Client: The target is an SRPBCC family protein, with this sequence: MAVVRRTIACPRTEVFAALITPETFPKWLVGAREIRAVDDGWPAVGTAFHHRVGLVGPLTVADNSKVLAIEEPRLLTLEVRARPLGRGRVTFTLTDQPGPGGPQTVVEVDEVPIGLLAPTRPLVDPLIAHRNRQSLANLAEFLAGDQSR

The starting design is a 69-residue minibinder: PSERERALRAAIEFNRSFRRRMRAKMLRLIAAAGGNTENRDELREALAYFEAFSDFFEREFQRELARAQ

Folding the sequences together gives this model.
Amino acid sequence: MAVVRRTIACPRTEVFAALITPETFPKWLVGAREIRAVDDGWPAVGTAFHHRVGLVGPLTVADNSKVLAIEEPRLLTLEVRARPLGRGRVTFTLTDQPGPGGPQTVVEVDEVPIGLLAPTRPLVDPLIAHRNRQSLANLAEFLAGDQSR
Amino acid sequence: PSERERALRAAIEFNRSFRRRMRAKMLRLIAAAGGNTENRDELREALAYFEAFSDFFEREFQRELARAQ
């Protein structure tokens, strides 16, 4: 299981806003390069954003990520696709926590491979967890930078 | 050797080991697909992209290692 948890010194509404604002993803989400389009009605269930994902060096591929479930500001589940690469399901769960500087958010990310490559899970779980730990660290820095402006 | 050099050598070894294990697993999945041409083609394409990914990281780690030496 590739579950990662991090406490971020921001209110839950601010953290969730970043999770549903695809334009911010290249600034914090590891692997995100360019946002090409966002479906009308985003982030309603069934809507997607479309982006380019870094493959090797300057090479990128077009891809999309679709909302499977959303319960703002607590829960967001996406199906992430990188054709012809594998598919994954990622769930963000946000919990309020009091902190010395005000409300904090515990962010939990659970990501699993699905589809034809699901049997690779034991090999990829540590890498998924590492990438998500880095993305959550970047998110914390991104949100902290916004606050200091 | 510096801490950065040791980290890079460990990353290279991990990447090579991971590549071997993933390739073997993906080849078994391709074989298990049997006559399902659509699934085999999808898995073969995924393997090709994975190999390109692994080649790129090997080259990047080797380049960084040379700079650290």

Where do they meet?

Consultant: On a largely hydrophobic surface. Binder helix 1 lies against a target helix carrying P119, T120, L123, V124 and L127. Helix 2 reaches the target's loop residues L116 and L117 and its strand residues L55 and V56. Every structure and change in binding here is predicted, not measured.

Client: Say whether Y49F with F53V, both in helix 2, hurts or helps binding.

Consultant: The pair is predicted to help. Both old rings touch target L55. Without the hydroxyl, F49 also reaches target V61, P84 and L85, while V53 shifts to target V56 and L59. Binder F57 picks up target V56, though helix 1 loses some contacts. The nonpolar patch may prefer phenylalanine, but neither mutation can be credited alone. Both carry forward.

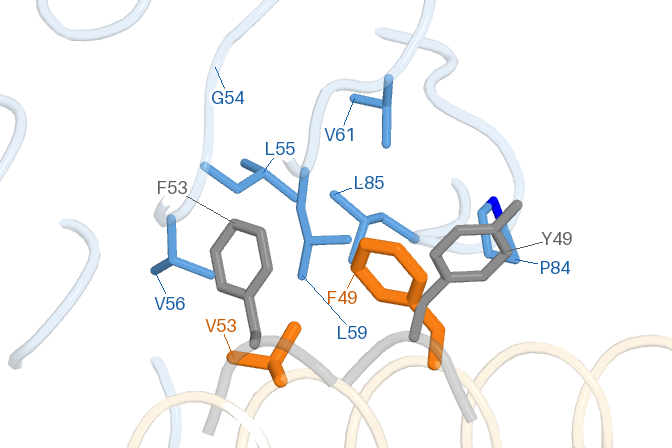
Y49F and F53V near target L55, V56, L59, V61, P84 and L85, with old side chains gray, new ones orange and target residues blue. Only one of the repeated predictions is pictured each time, with dashes for its possible hydrogen bonds; the text goes by what most predictions agree on, which may be fewer bonds.

Client: L43W with F56L: good idea or bad idea?

Consultant: Bad idea; predicted binding drops sharply. Binder L43 rests against target L116, and F56 against target V56, G57 and P58. The candidate cannot be placed reliably on the target. Tryptophan may be too bulky beside the loop, but the two effects cannot be separated.

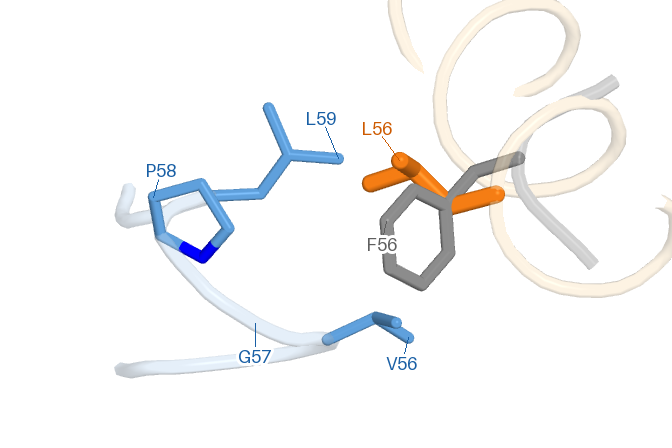
F56L beside target V56, G57, P58 and L59.

Client: What would you expect N39R to do to binding strength?

Consultant: Probably weaken it greatly. The binder's small, neutral N39 sits against target L116, and with arginine no dependable binding arrangement emerges. A long, charged side chain plausibly fits poorly against that leucine. N39 stays.

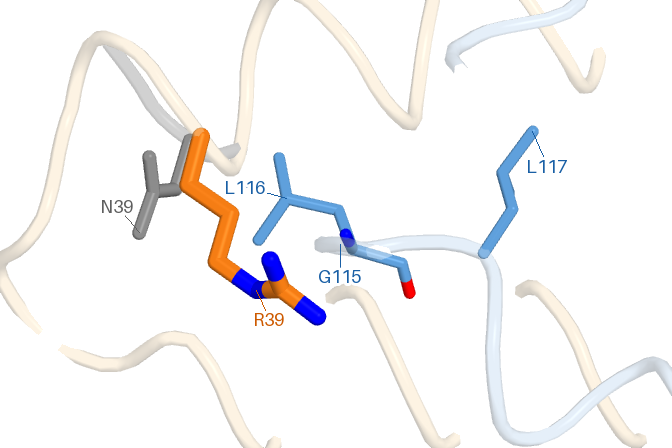
N39R laid onto the earlier design's pose, near target G115, L116 and L117.

Client: Tell me whether E45F with F50V affects binding.

Consultant: It doesn't appear to in the predictions. Binder E45 forms a salt bridge with target R83 and touches P84; phenylalanine keeps only the proline contact. Shrinking binder F50 leaves it just grazing target L85, while binder F14 regains target L127. Losses and gains may cancel, and neither mutation is kept.

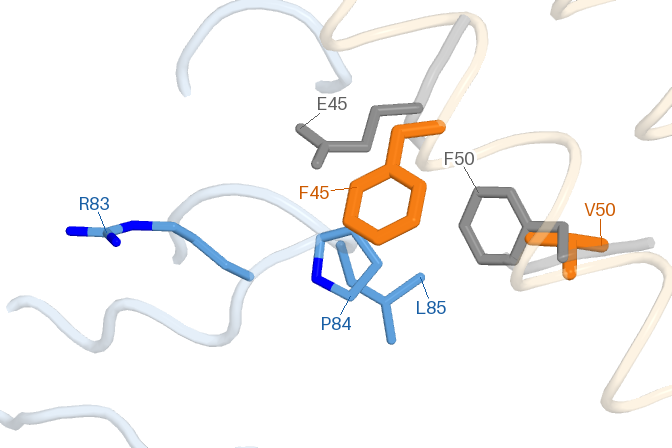
E45F and F50V beside target R83, P84 and L85.

Client: Could A46T boost binding?

Consultant: No, predicted binding stays level. Threonine keeps the alanine's contact with target L117 and adds a hydrogen bond to the backbone of target P84. That bond may only repay the cost of taking a hydroxyl out of water. The binder keeps A46.

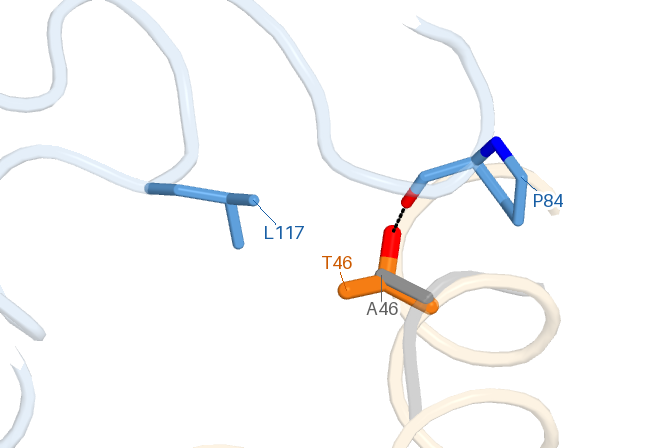
A46T with target P84 and L117.

Client: What does F56E do to affinity?

Consultant: Raises it, by prediction. Glutamate touches target V56, G57 and P58, just as the ring does. Elsewhere, binder F14 gains target L127 and binder K25 gains target L123. This spot beside a loop may be partly exposed, suiting a flexible polar side chain better than an aromatic one. F56E joins the best design so far.

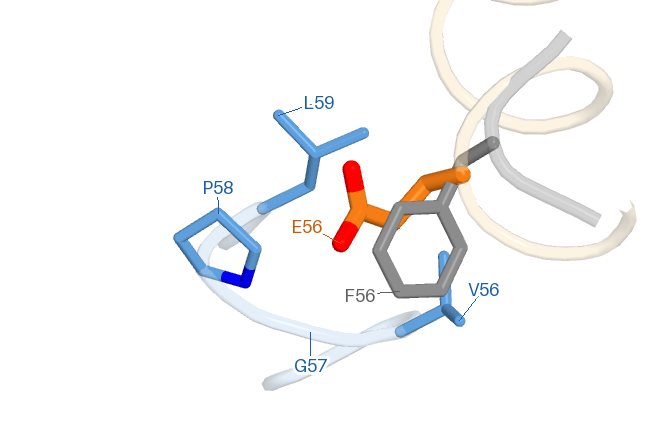
F56E beside target V56, G57, P58 and L59.

Client: Does F49L hurt or help?

Consultant: It is predicted to hurt. Leucine holds on to target L55 and P84 and picks up R83, but gives up V61 and L85. Other contacts rearrange, with binder K25 leaving target L123. The broad ring seems to span this hydrophobic patch better than leucine can, so F49 stays.

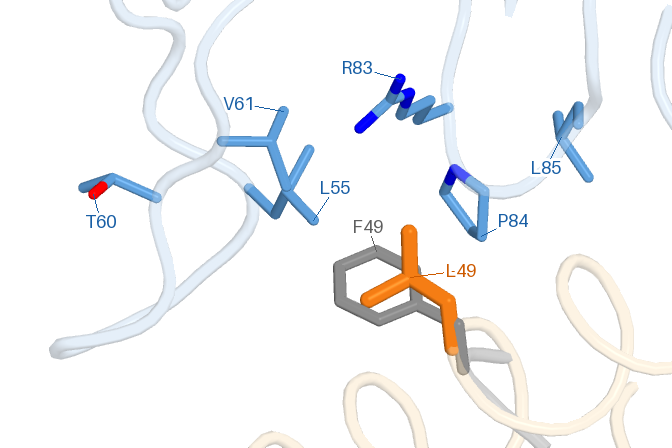
F49L among target L55, V61, R83, P84 and L85.

Client: Is L43I a good idea or a bad one?

Consultant: Neither, really; modelled binding holds steady. Isoleucine keeps the leucine's contact with target L116 and adds L117. Similar size and hydrophobicity probably make the two interchangeable here, and the mutation is not carried forward.

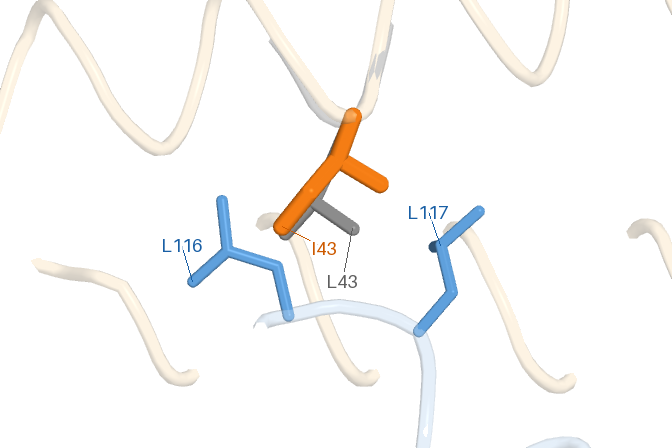
L43I beside target L116 and L117.

Client: What would you expect from N39V with E56N?

Consultant: I would expect weaker binding. Valine still meets target L116, while the new asparagine keeps target V56 but trades G57 and P58 for L59. The cost could come from a branched, nonpolar residue at binder position 39, from the altered loop contacts, or both. The candidate is set aside.

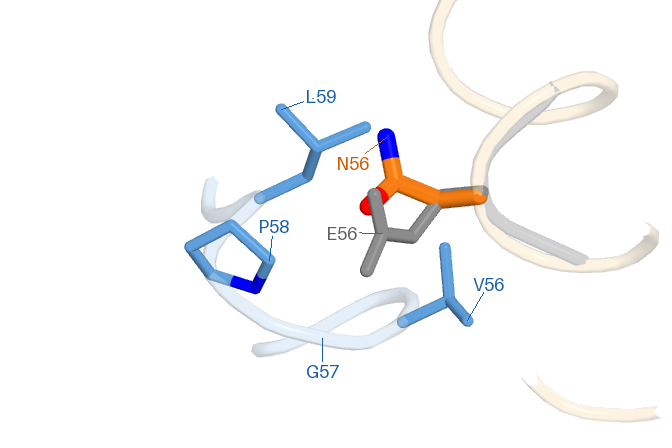
E56N near target V56, G57, P58 and L59.

Client: Tell me whether N39I with E60H changes binding.

Consultant: It seems to: predicted binding weakens. Isoleucine stays against target L116, but histidine lacks the steady contact that binder E60 makes with target V56. Binder L43 also loses target L116, and binder K25 loses target L123. A branched replacement for N39 is again suspect, though again not isolated. Neither mutation is kept.

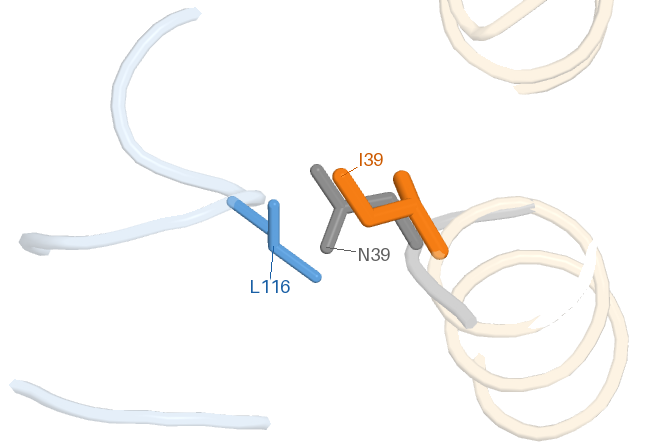
N39I beside target L116.

Client: Could F57I with E64Q strengthen binding?

Consultant: No, it is expected to stay level. Isoleucine takes over the ring's contact with target V56, and binder E56 gains target L59. Binder position 64 has no lasting contact either way. A smaller hydrophobic residue seems sufficient at binder position 57, but the best design so far stands.

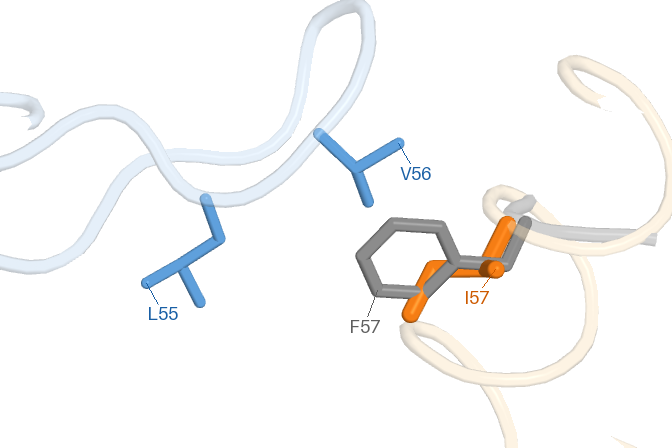
F57I near target L55 and V56.

Client: What does R21K, in helix 1, do to affinity?

Consultant: Nothing meaningful; computed affinity holds steady. Both side chains lie against target L123, probably through the hydrocarbon stem that arginine and lysine each have below the charge. The binder keeps R21.

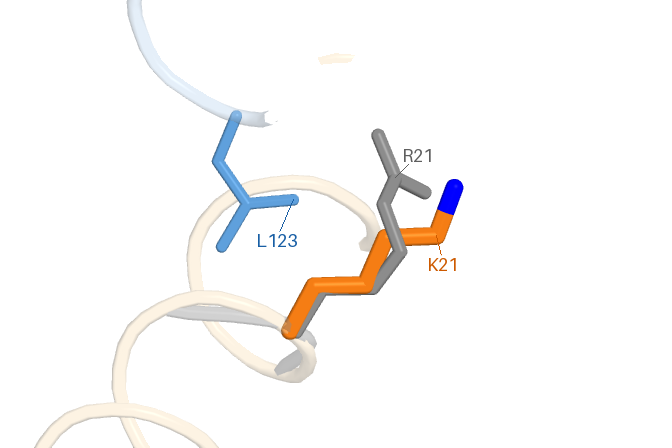
R21K beside target L123.

Client: Say whether E56S hurts or helps.

Consultant: Neither, by prediction. Serine retains target V56 but no longer reaches G57 or P58. That suggests neither those loop contacts nor the negative charge is essential, and that the gain from F56E may owe more to removing the ring. E56 remains.

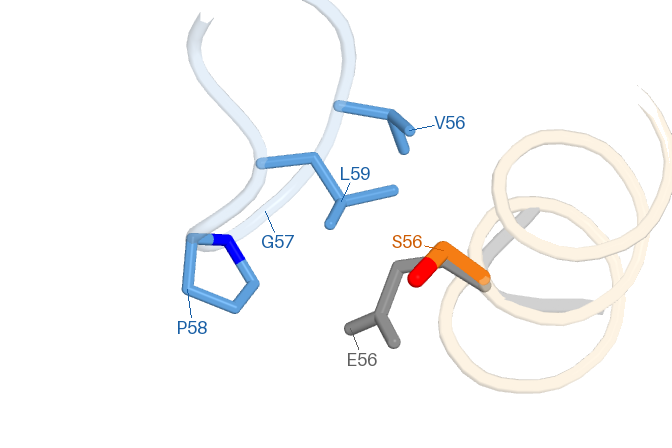
E56S near target V56, G57, P58 and L59.

Client: E45D: good or bad for binding?

Consultant: Neither; predicted binding is about the same. The shorter aspartate loses the salt bridge to target R83 and only brushes P84. As with the candidate containing E45F, the bridge looks dispensable, perhaps because water competes for both charges. E45 stays.

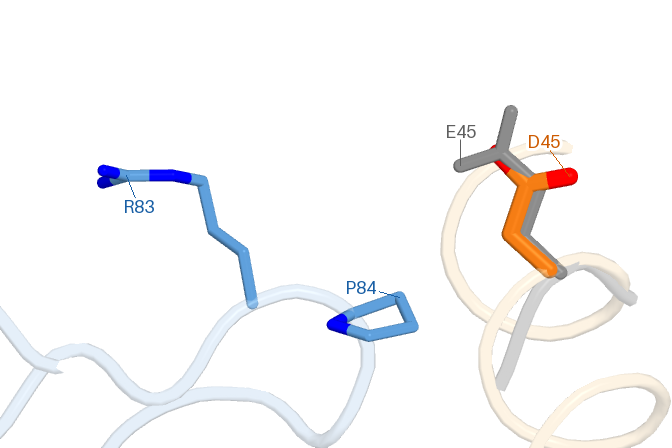
E45D beside target R83 and P84.

Client: What should L29D do to binding strength, if anything?

Consultant: The prediction is a severe weakening. Binder L29 nestles against target P119, and the aspartate candidate has no trustworthy bound structure. A proline ring offers nothing to balance a charge, so burying a carboxylate there is probably costly. L29 is retained.

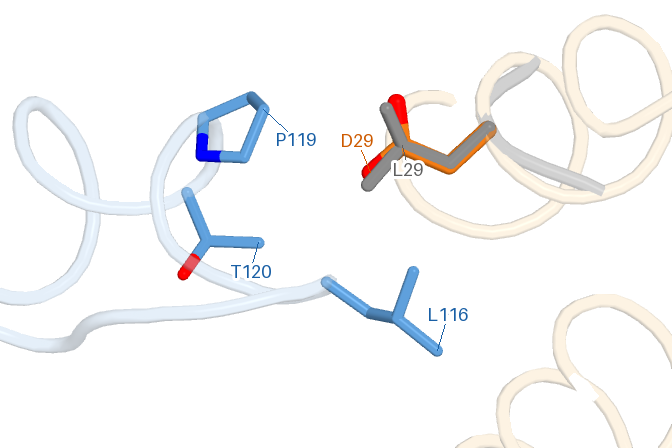
L29D laid onto the earlier design's pose, near target L116, P119 and T120.

Client: Tell me whether M26L affects binding.

Consultant: It seems to: predicted binding improves. Methionine only grazes target L117, and leucine only grazes L117 and T120, so direct contact explains little. However, binder E42 gains target R83 and binder A46 gains target L117. Leucine may help settle the binder's helices against the site. M26L enters the best design so far.

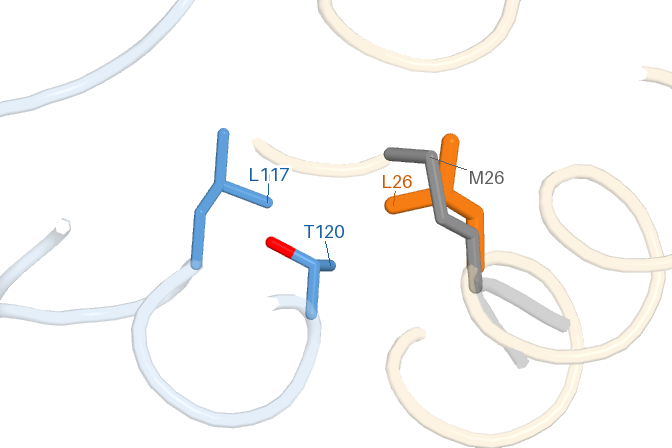
M26L near target L117 and T120.

Client: Could E56Y boost binding?

Consultant: No, it is predicted to reduce it. Glutamate now touches target V56 and P58, and tyrosine adds G57. Binder V53 gains target V56, but binder K25 loses target L123. As with phenylalanine, a bulky ring seems unwelcome here despite its local contacts. E56 stays.

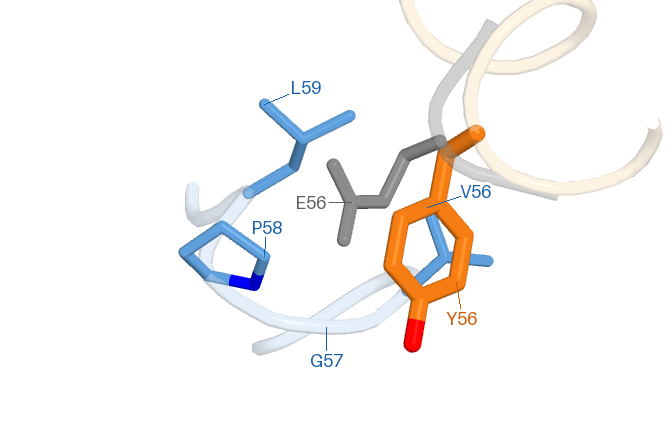
E56Y beside target V56, G57, P58 and L59.

Client: What does K25F do to affinity?

Consultant: Lowers it, in the predictions. Lysine lies along target P119 and L123, and phenylalanine keeps both and adds T120, so the contacts don't explain the drop. A flexible chain may simply fit this helix surface better than a rigid ring. K25 is kept.

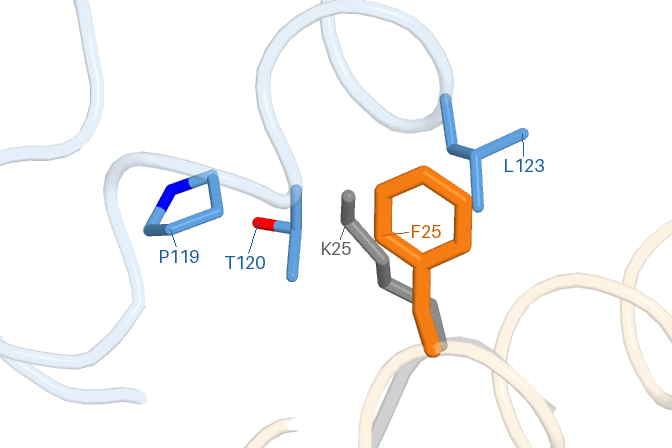
K25F beside target P119, T120 and L123.

Client: Does F18I with R21T hurt or help?

Consultant: It hurts predicted binding badly. Binder F18 covers target L123 and L127, whereas isoleucine hardly reaches L123. Threonine preserves the arginine's contact with target L123. Binder K25 gains target T120, but binder F14 and E42 lose target L127 and R83, respectively. Losing the ring is the likelier cause, though R21T may contribute. Neither is kept.

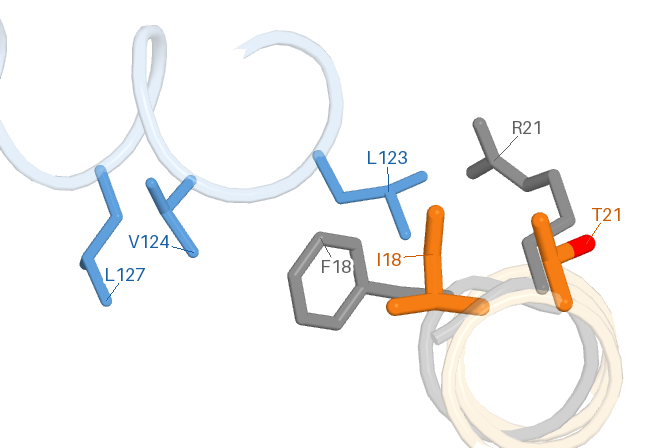
F18I and R21T near target L123, V124 and L127.

Client: Which design is best overall?

Consultant: The one carrying M26L, Y49F, F53V and F56E, which is predicted to bind far better than the start and has a confidently modelled interface. Its sequence is: PSERERALRAAIEFNRSFRRRMRAKLLRLIAAAGGNTENRDELREALAFFEAVSDEFEREFQRELARAQ

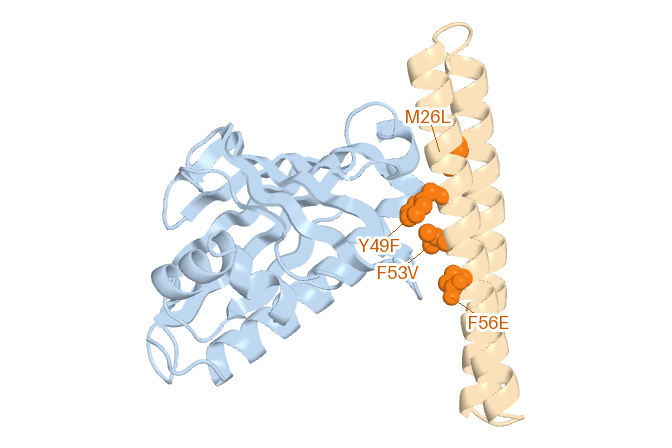
The whole final complex, with the target pale blue, the binder pale orange and the side chains that differ from the start as orange spheres.

Client: So what does this target want from a binder?

Consultant: The predictions favor well-fitted hydrophobic contact from both helices. On binder helix 1, that means leucine at 29 against target P119 and probably an aromatic ring at 18 over target L123 and L127. Long, flexible side chains suit binder positions 21 and 25, and leucine is preferred to methionine at 26.

On helix 2, they favor phenylalanine at 49, spanning target L55, V61, P84 and L85, accompanied by valine at binder position 53. Beside target L116, the binder does best with asparagine at 39 and leucine or isoleucine at 43. Binder position 56 suits glutamate or serine.

They argue against aspartate at binder position 29, arginine at 39, and aromatic rings at 25 or 56. Tryptophan at 43 and branched residues at 39 are suspect, though seen only alongside other mutations. The salt bridge at 45 and an added hydrogen bond at 46 make little predicted difference, and touching more of the target does not by itself improve a design.